The target is a YhcH/YjgK/YiaL family protein from Pseudomonadota.

Target sequence: MLLSHIALLDREADHIPAALLRGLRFLAETDIESLPAGRFDIDGDRLFALVQDYDTEPKDKKRAESHARYIDIQYVARGLEVIGYAPLHHGGAVEEDRLAERDVQFFASVADETDLLLGPGSYAVFHPTDIHRPGCCDDRSRKVRKVVVKVLA

Starting minibinder sequence: RRKMTEDEIYDILELIGLDDSDKVEKFQKLSEEKQEEIYEAAKSDDIEDRKNFVQLLKDALSQ

All structures and effects on binding here are computed, not measured, and reflect how a structure prediction model judges the interface.

What happens when the binder takes D7N in helix 1, S21P in helix 2 and K58R in helix 4? The combination is predicted to be neutral, so the starting design remains the best so far. The mutations remove a negative charge, stiffen the backbone and exchange one basic side chain for another, but the binder cannot be placed reliably on the target before or after.

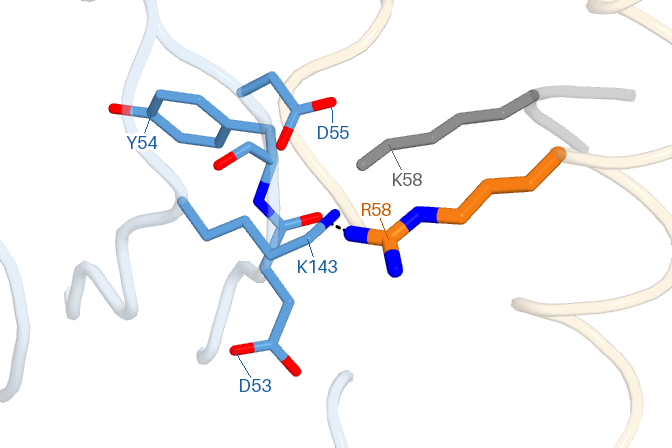
K58R near target Asp53, Tyr54, Asp55 and Lys143, with the old side chain gray, the new one orange and target residues blue. The close-ups each come from a single predicted structure, whose polar contacts are dashed; a bond that most other predictions lack is treated as absent in the text.

How does helix 1 respond to Y10R, L15H and I16A? The modelled interface deteriorates, and the mutations are dropped. Three large, mostly nonpolar side chains become charged, polar or small, which may remove useful packing surface. Neither design has a dependable binding position, so contacts cannot confirm this.

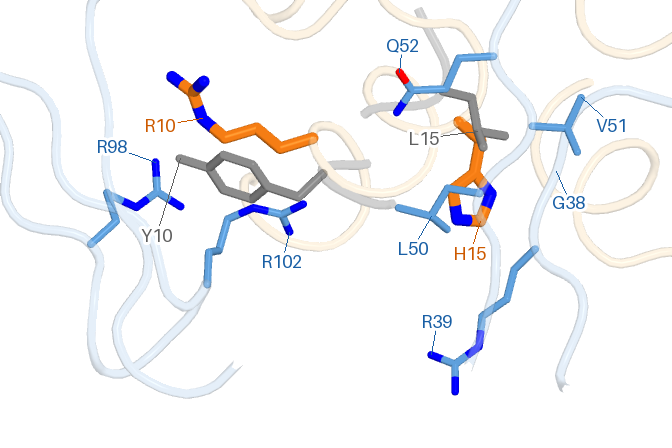
L15H and Y10R, with target residues including Gly38, Gln52, Arg98 and Arg102.

What does Y10F do alone in helix 1? It is predicted to be harmless, but brings no gain and is not kept. The position of the binder's Tyr10 is uncertain, whereas Phe10 rests against target Arg98 and Arg102. An aromatic ring can lie along arginine side chains without needing a hydroxyl group.

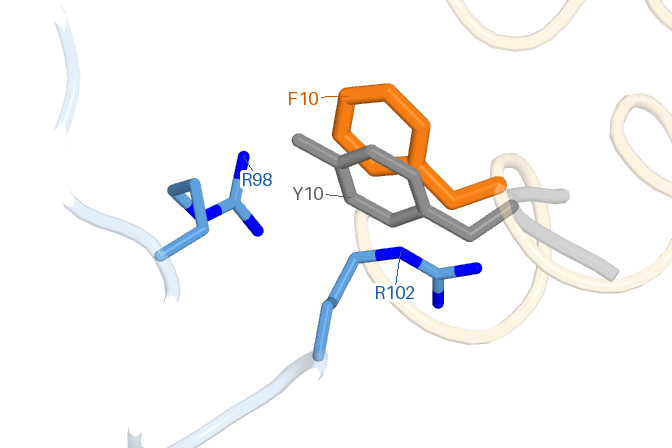
Y10F beside target Arg98 and Arg102.

And R50M, in helix 4? This mutation is predicted to weaken binding and is set aside. Methionine keeps much of arginine's length but lacks its charge and hydrogen-bond donors. With both designs uncertainly placed, the cause remains open.

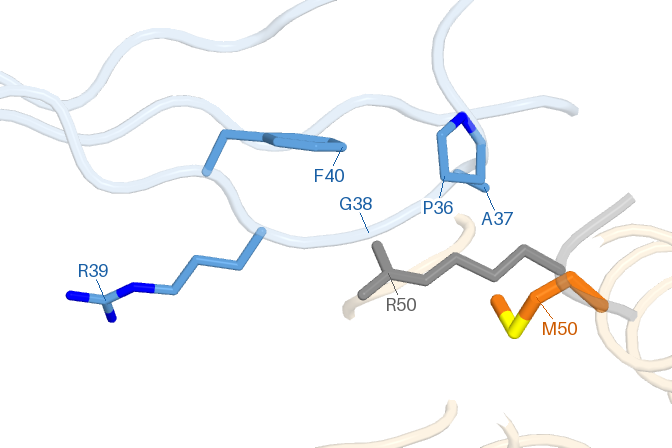
R50M beside the target stretch from Pro36 to Phe40.

What comes of D7N by itself? The modelled interface improves, making this the best design so far. The previously unsettled binder now has a defined position, in which Asn7 of helix 1 hydrogen-bonds to the backbone of target Glu101 and uses its own backbone to bond to target Arg102. An amide can donate a hydrogen bond where aspartate cannot, and losing a negative charge near a glutamate may also help.

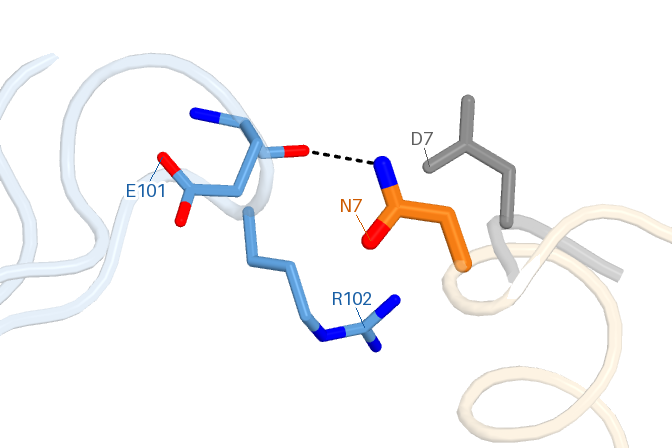
D7N beside target Glu101 and Arg102.

With Asn7 carried forward, how do Y10Q, E14D and L15K fare in helix 1? They are predicted to be strongly deleterious. In the best design so far, the binder's Tyr10 lies against target Arg98 and Arg102, and its Glu14 forms a salt bridge with that same Arg102. Its Leu15 sits on target Gly38 and shares a backbone-to-backbone hydrogen bond with target Asp53. The variant loses its clear placement, perhaps through the missing ring, the shorter acid or the charge at a packing site.

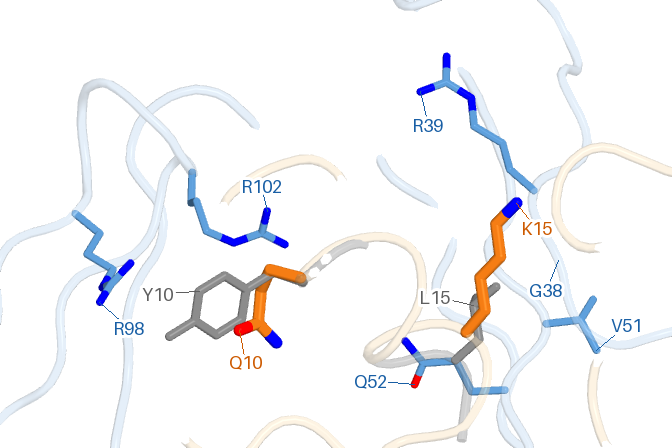
L15K and Y10Q laid onto the earlier design's pose, near target Gly38, Gln52, Arg98 and Arg102.

What if N7L and L15N in helix 1 join G17K in the following loop? Binding is predicted to weaken greatly, and no reliable arrangement remains. Leucine lacks the amide with which binder Asn7 reaches target Glu101, while asparagine makes the side chain at target Gly38 polar. Lysine adds bulk where binder Gly17 grazes target Asp53 and Tyr54. Any of these could contribute.

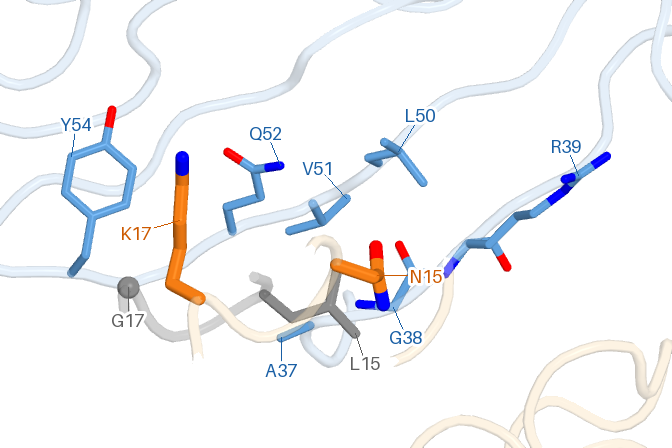
L15N and G17K, with target residues including Ala37, Gly38, Gln52 and Tyr54.

Does K51F in helix 4 make a difference? It is predicted to be neutral, and the best design so far stands. The binder's Lys51 only brushes target Pro36, while Phe51 packs against both Leu35 and Pro36. The ring seems suited to this nonpolar patch, yet the added contact gives no clear advantage here.

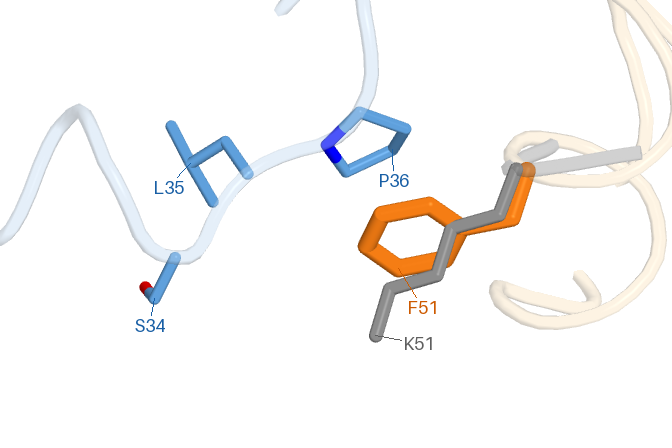
K51F beside target Ser34, Leu35 and Pro36.

How does K51F behave when paired with S21P in helix 2? The pair is predicted to be harmful, and the binder's placement becomes uncertain. Its Ser21 has no lasting contact with the target, so no lost contact there explains the result. Since K51F alone is neutral, proline may disturb the binder's backbone in this particular sequence.

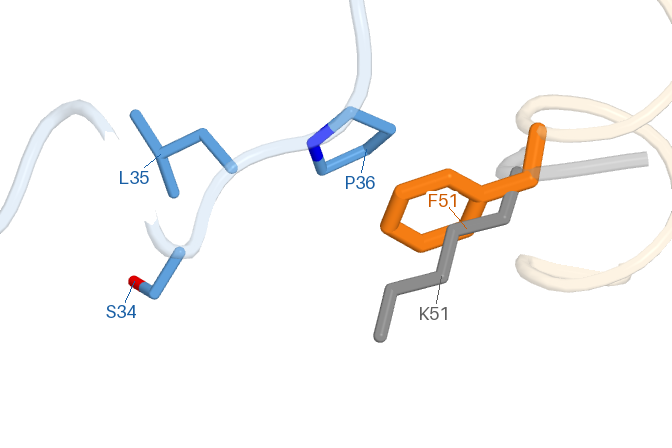
The K51F mutation of this pair, near target Ser34, Leu35 and Pro36.

What about E14Y and I16V in helix 1? The modelled interface deteriorates and is no longer well defined. Tyrosine cannot reproduce the salt bridge from binder Glu14 to target Arg102, and valine trims a side chain that lightly touches target Asp53 and Tyr54. The lost charge pair is a plausible cause, though it is not tested separately.

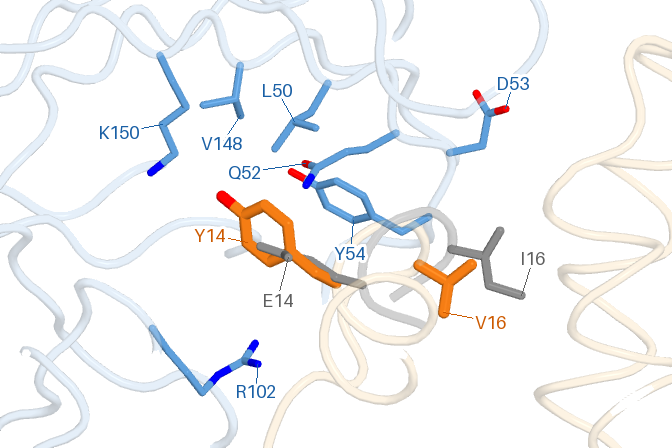
E14Y and I16V, with target residues including Gln52, Asp53, Tyr54 and Arg102.

Where do L15H and I16N in helix 1, plus R50F in helix 4, lead? They are predicted to weaken binding sharply, leaving no trustworthy placement. Two aliphatic side chains near target Gly38 and Asp53 turn polar. The binder's Arg50 leans on target Pro36 and hydrogen-bonds to the backbone of target Arg39, a bond that a phenylalanine side chain cannot make.

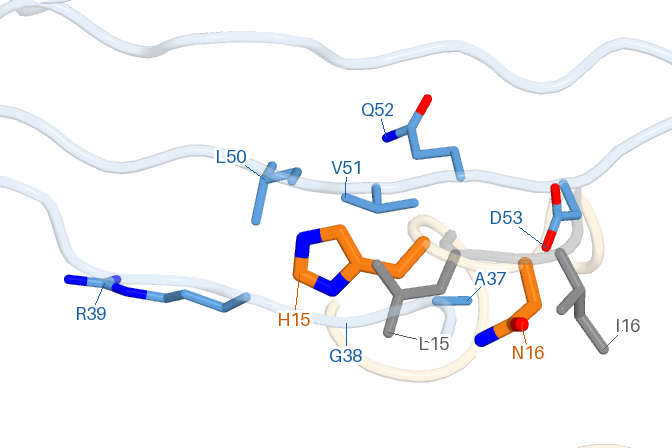
L15H and I16N laid onto the earlier design's pose, near target Ala37, Gly38, Gln52 and Asp53.

How does the design take E14D, L15V and R50H? This set is predicted to be very harmful, and the binding position is again unclear. All three side chains get shorter. Even with the acid retained at 14 and a nonpolar group at 15, the new residues may fall short of target Arg102, Gly38 and Pro36, respectively.

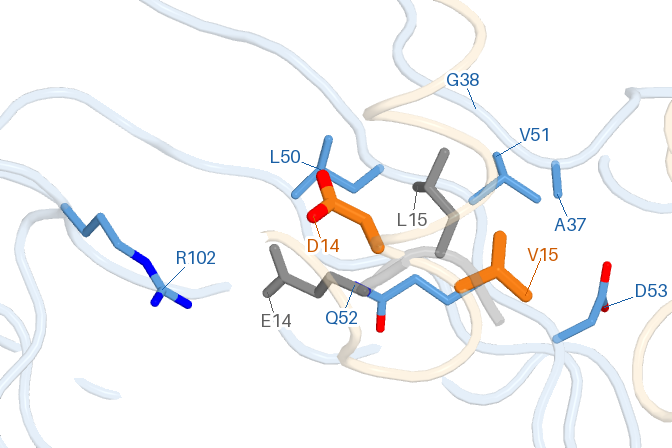
L15V and E14D, with target residues including Gly38, Gln52, Asp53 and Arg102.

What follows from R2K in the binder's opening loop, together with N7D and L15I? The predicted effect is deleterious, and the binder no longer settles in place. Its Arg2 has no consistent target contact to lose. N7D reverses the earlier helpful mutation near target Glu101, making it a likely contributor, though isoleucine's different branching may also fit less well at target Gly38.

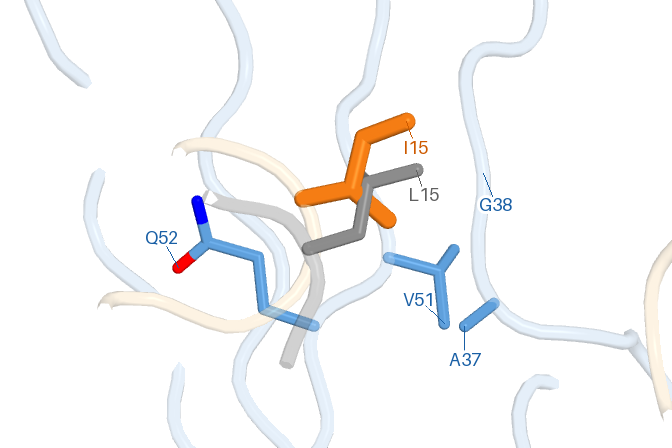
L15I beside target Ala37, Gly38, Val51 and Gln52.

What do K51F and V54P do together in helix 4? They are predicted to strengthen binding, and both enter the best design so far. Phe51 replaces lysine's glancing contact with packing against target Leu35 and Pro36, while Pro54 gives up valine's faint touch on target Ala37. Elsewhere, binder Glu6 gains a salt bridge with target Arg98, and binder Arg50 meets target Phe40. Because K51F alone is neutral, the proline appears to matter, perhaps by reshaping the helix.

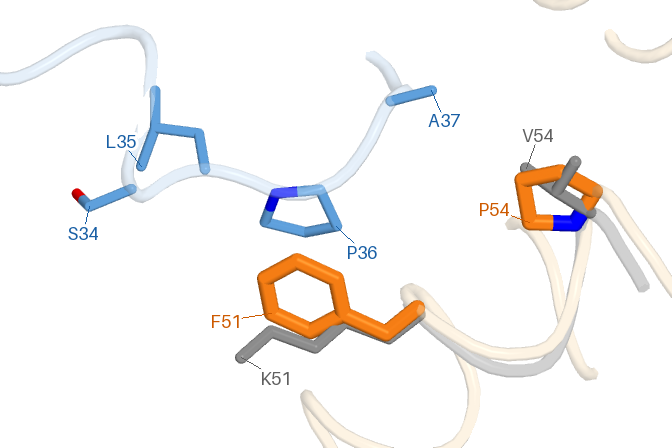
K51F and V54P beside target Ser34, Leu35, Pro36 and Ala37.

On this background, what is the effect of I16K in helix 1? The modelled interface deteriorates severely. The binder's Ile16 only skims target Ala37, Asp53 and Tyr54, yet with lysine there the complex loses its defined arrangement. Such light contacts hardly explain the loss. Isoleucine may support the binder's own fold, or the site may be too enclosed for a charge.

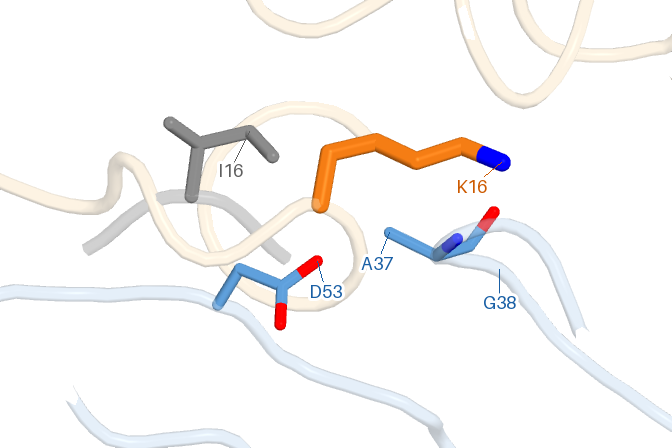
I16K laid onto the earlier design's pose, near target Ala37, Gly38 and Asp53.

How do N7H in helix 1 and F51L in helix 4 fare? They are predicted to be highly deleterious, with the binder's position left in doubt. Histidine may not match asparagine's hydrogen-bond geometry at target Glu101, and leucine offers target Leu35 and Pro36 no flat ring. The two effects cannot be separated.

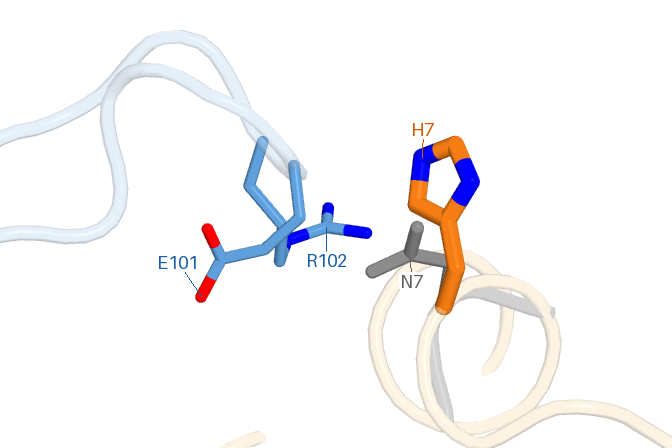
N7H laid onto the earlier design's pose, beside target Glu101 and Arg102.

And E14L with F51Y? Predicted binding is much weaker, and no convincing placement survives. Leucine removes the binder's Glu14 salt bridge to target Arg102, while tyrosine brings a hydroxyl to the nonpolar patch at target Leu35 and Pro36. The result fits a need for glutamate at 14, but does not clear the tyrosine.

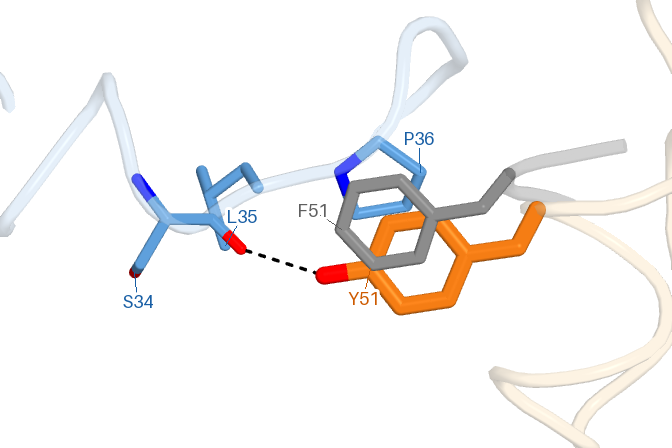
F51Y beside target Ser34, Leu35 and Pro36.

What happens with S21P and K23S in helix 2 and K58R in helix 4? The trio is predicted to be beneficial and is carried forward. None of the old residues holds a target contact. Now Arg58 hydrogen-bonds to the backbone of target Asp53, plausibly helped by its longer reach, Pro21 grazes target Arg63 and Glu96, and Ser23 stays off the interface. The binder's Tyr10 regains packing on target Arg98, and the backbones of its Glu14 and Asp19 bond to target Gln52 and Arg63, respectively. Its Arg50 loses contact with target Arg39 and Phe40. S21P and K58R both appeared earlier in designs without a gain, so the surrounding sequence seems to matter.

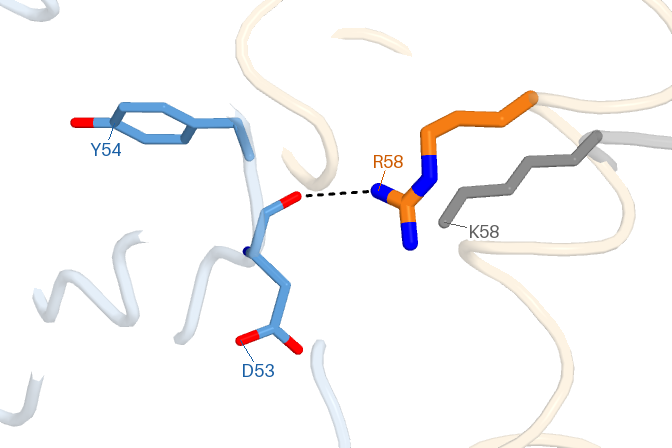
K58R beside target Asp53 and Tyr54.

What of M4I in the opening loop, with E33D and A42L in helix 3? The modelled interface improves, and all three are kept. Binder positions 4 and 33 make no persistent target contact before or after, while Leu42 just reaches target Ala37 and Gly38, which alanine does not. That small addition does not clearly explain the gain, which could also come from packing within the binder.

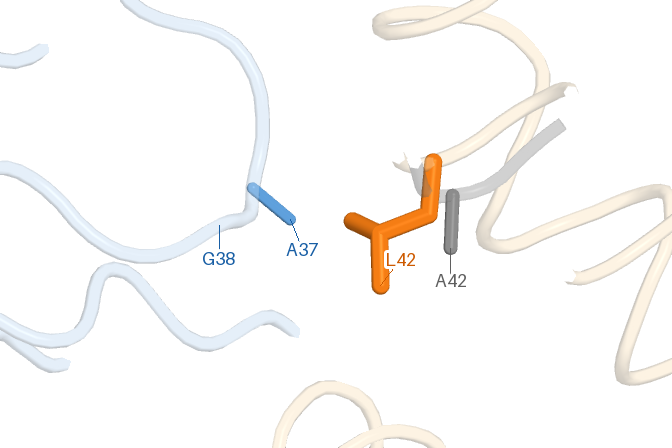
A42L beside target Ala37 and Gly38.

This last design is the best overall, with a confidently modelled interface that is greatly improved over the start. It carries M4I, D7N, S21P, K23S, E33D, A42L, K51F, V54P and K58R.

Final sequence: RRKITENEIYDILELIGLDDPDSVEKFQKLSEDKQEEIYEALKSDDIEDRFNFPQLLRDALSQ

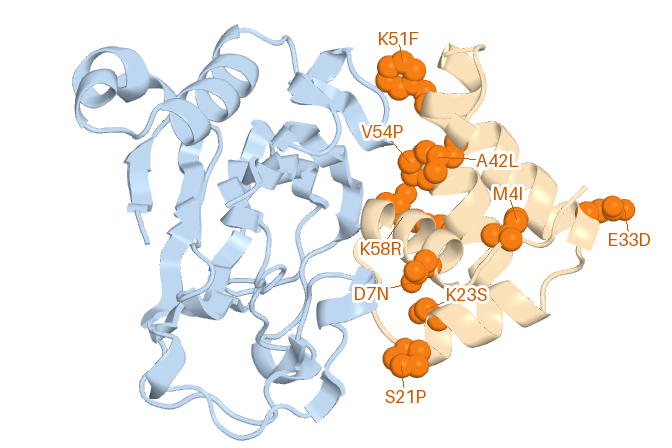
The whole final complex, with the target pale blue, the binder pale orange and side chains that differ from the start as orange spheres.

The predictions favor a binder whose first helix meets target Arg98 and Arg102 with aromatic and acidic side chains. The binder's Tyr10 lies against both arginines and hydrogen-bonds to Arg98, while its Asp11 and Glu14 form salt bridges with Arg102. Position 7 favors neutral asparagine over aspartate, although only its backbone bond to target Arg102 persists in the final model. Binder Leu15 covers target Gly38 and pairs with the backbone of target Asp53. In the following loop, binder Asp19 forms a salt bridge with target Arg63 and rests on Phe106, despite the like charge of target Glu65 nearby.

In helix 4, the predictions favor nonpolar surface against the target stretch from Ser34 to Pro36, supplied by binder Ile47, the long side chain of Arg50 and the ring of Phe51, which brings a gain when paired with Pro54. Binder Arg58 adds a hydrogen bond to the backbone of target Asp53.

The clearest thing to avoid is lysine in place of the binder's Ile16, which is predicted to be very harmful by itself. Every design that replaces its Glu14, Leu15 or Arg50 also has weaker predicted binding, even with similar side chains, though the evidence for positions 14 and 15 comes only from combined mutations.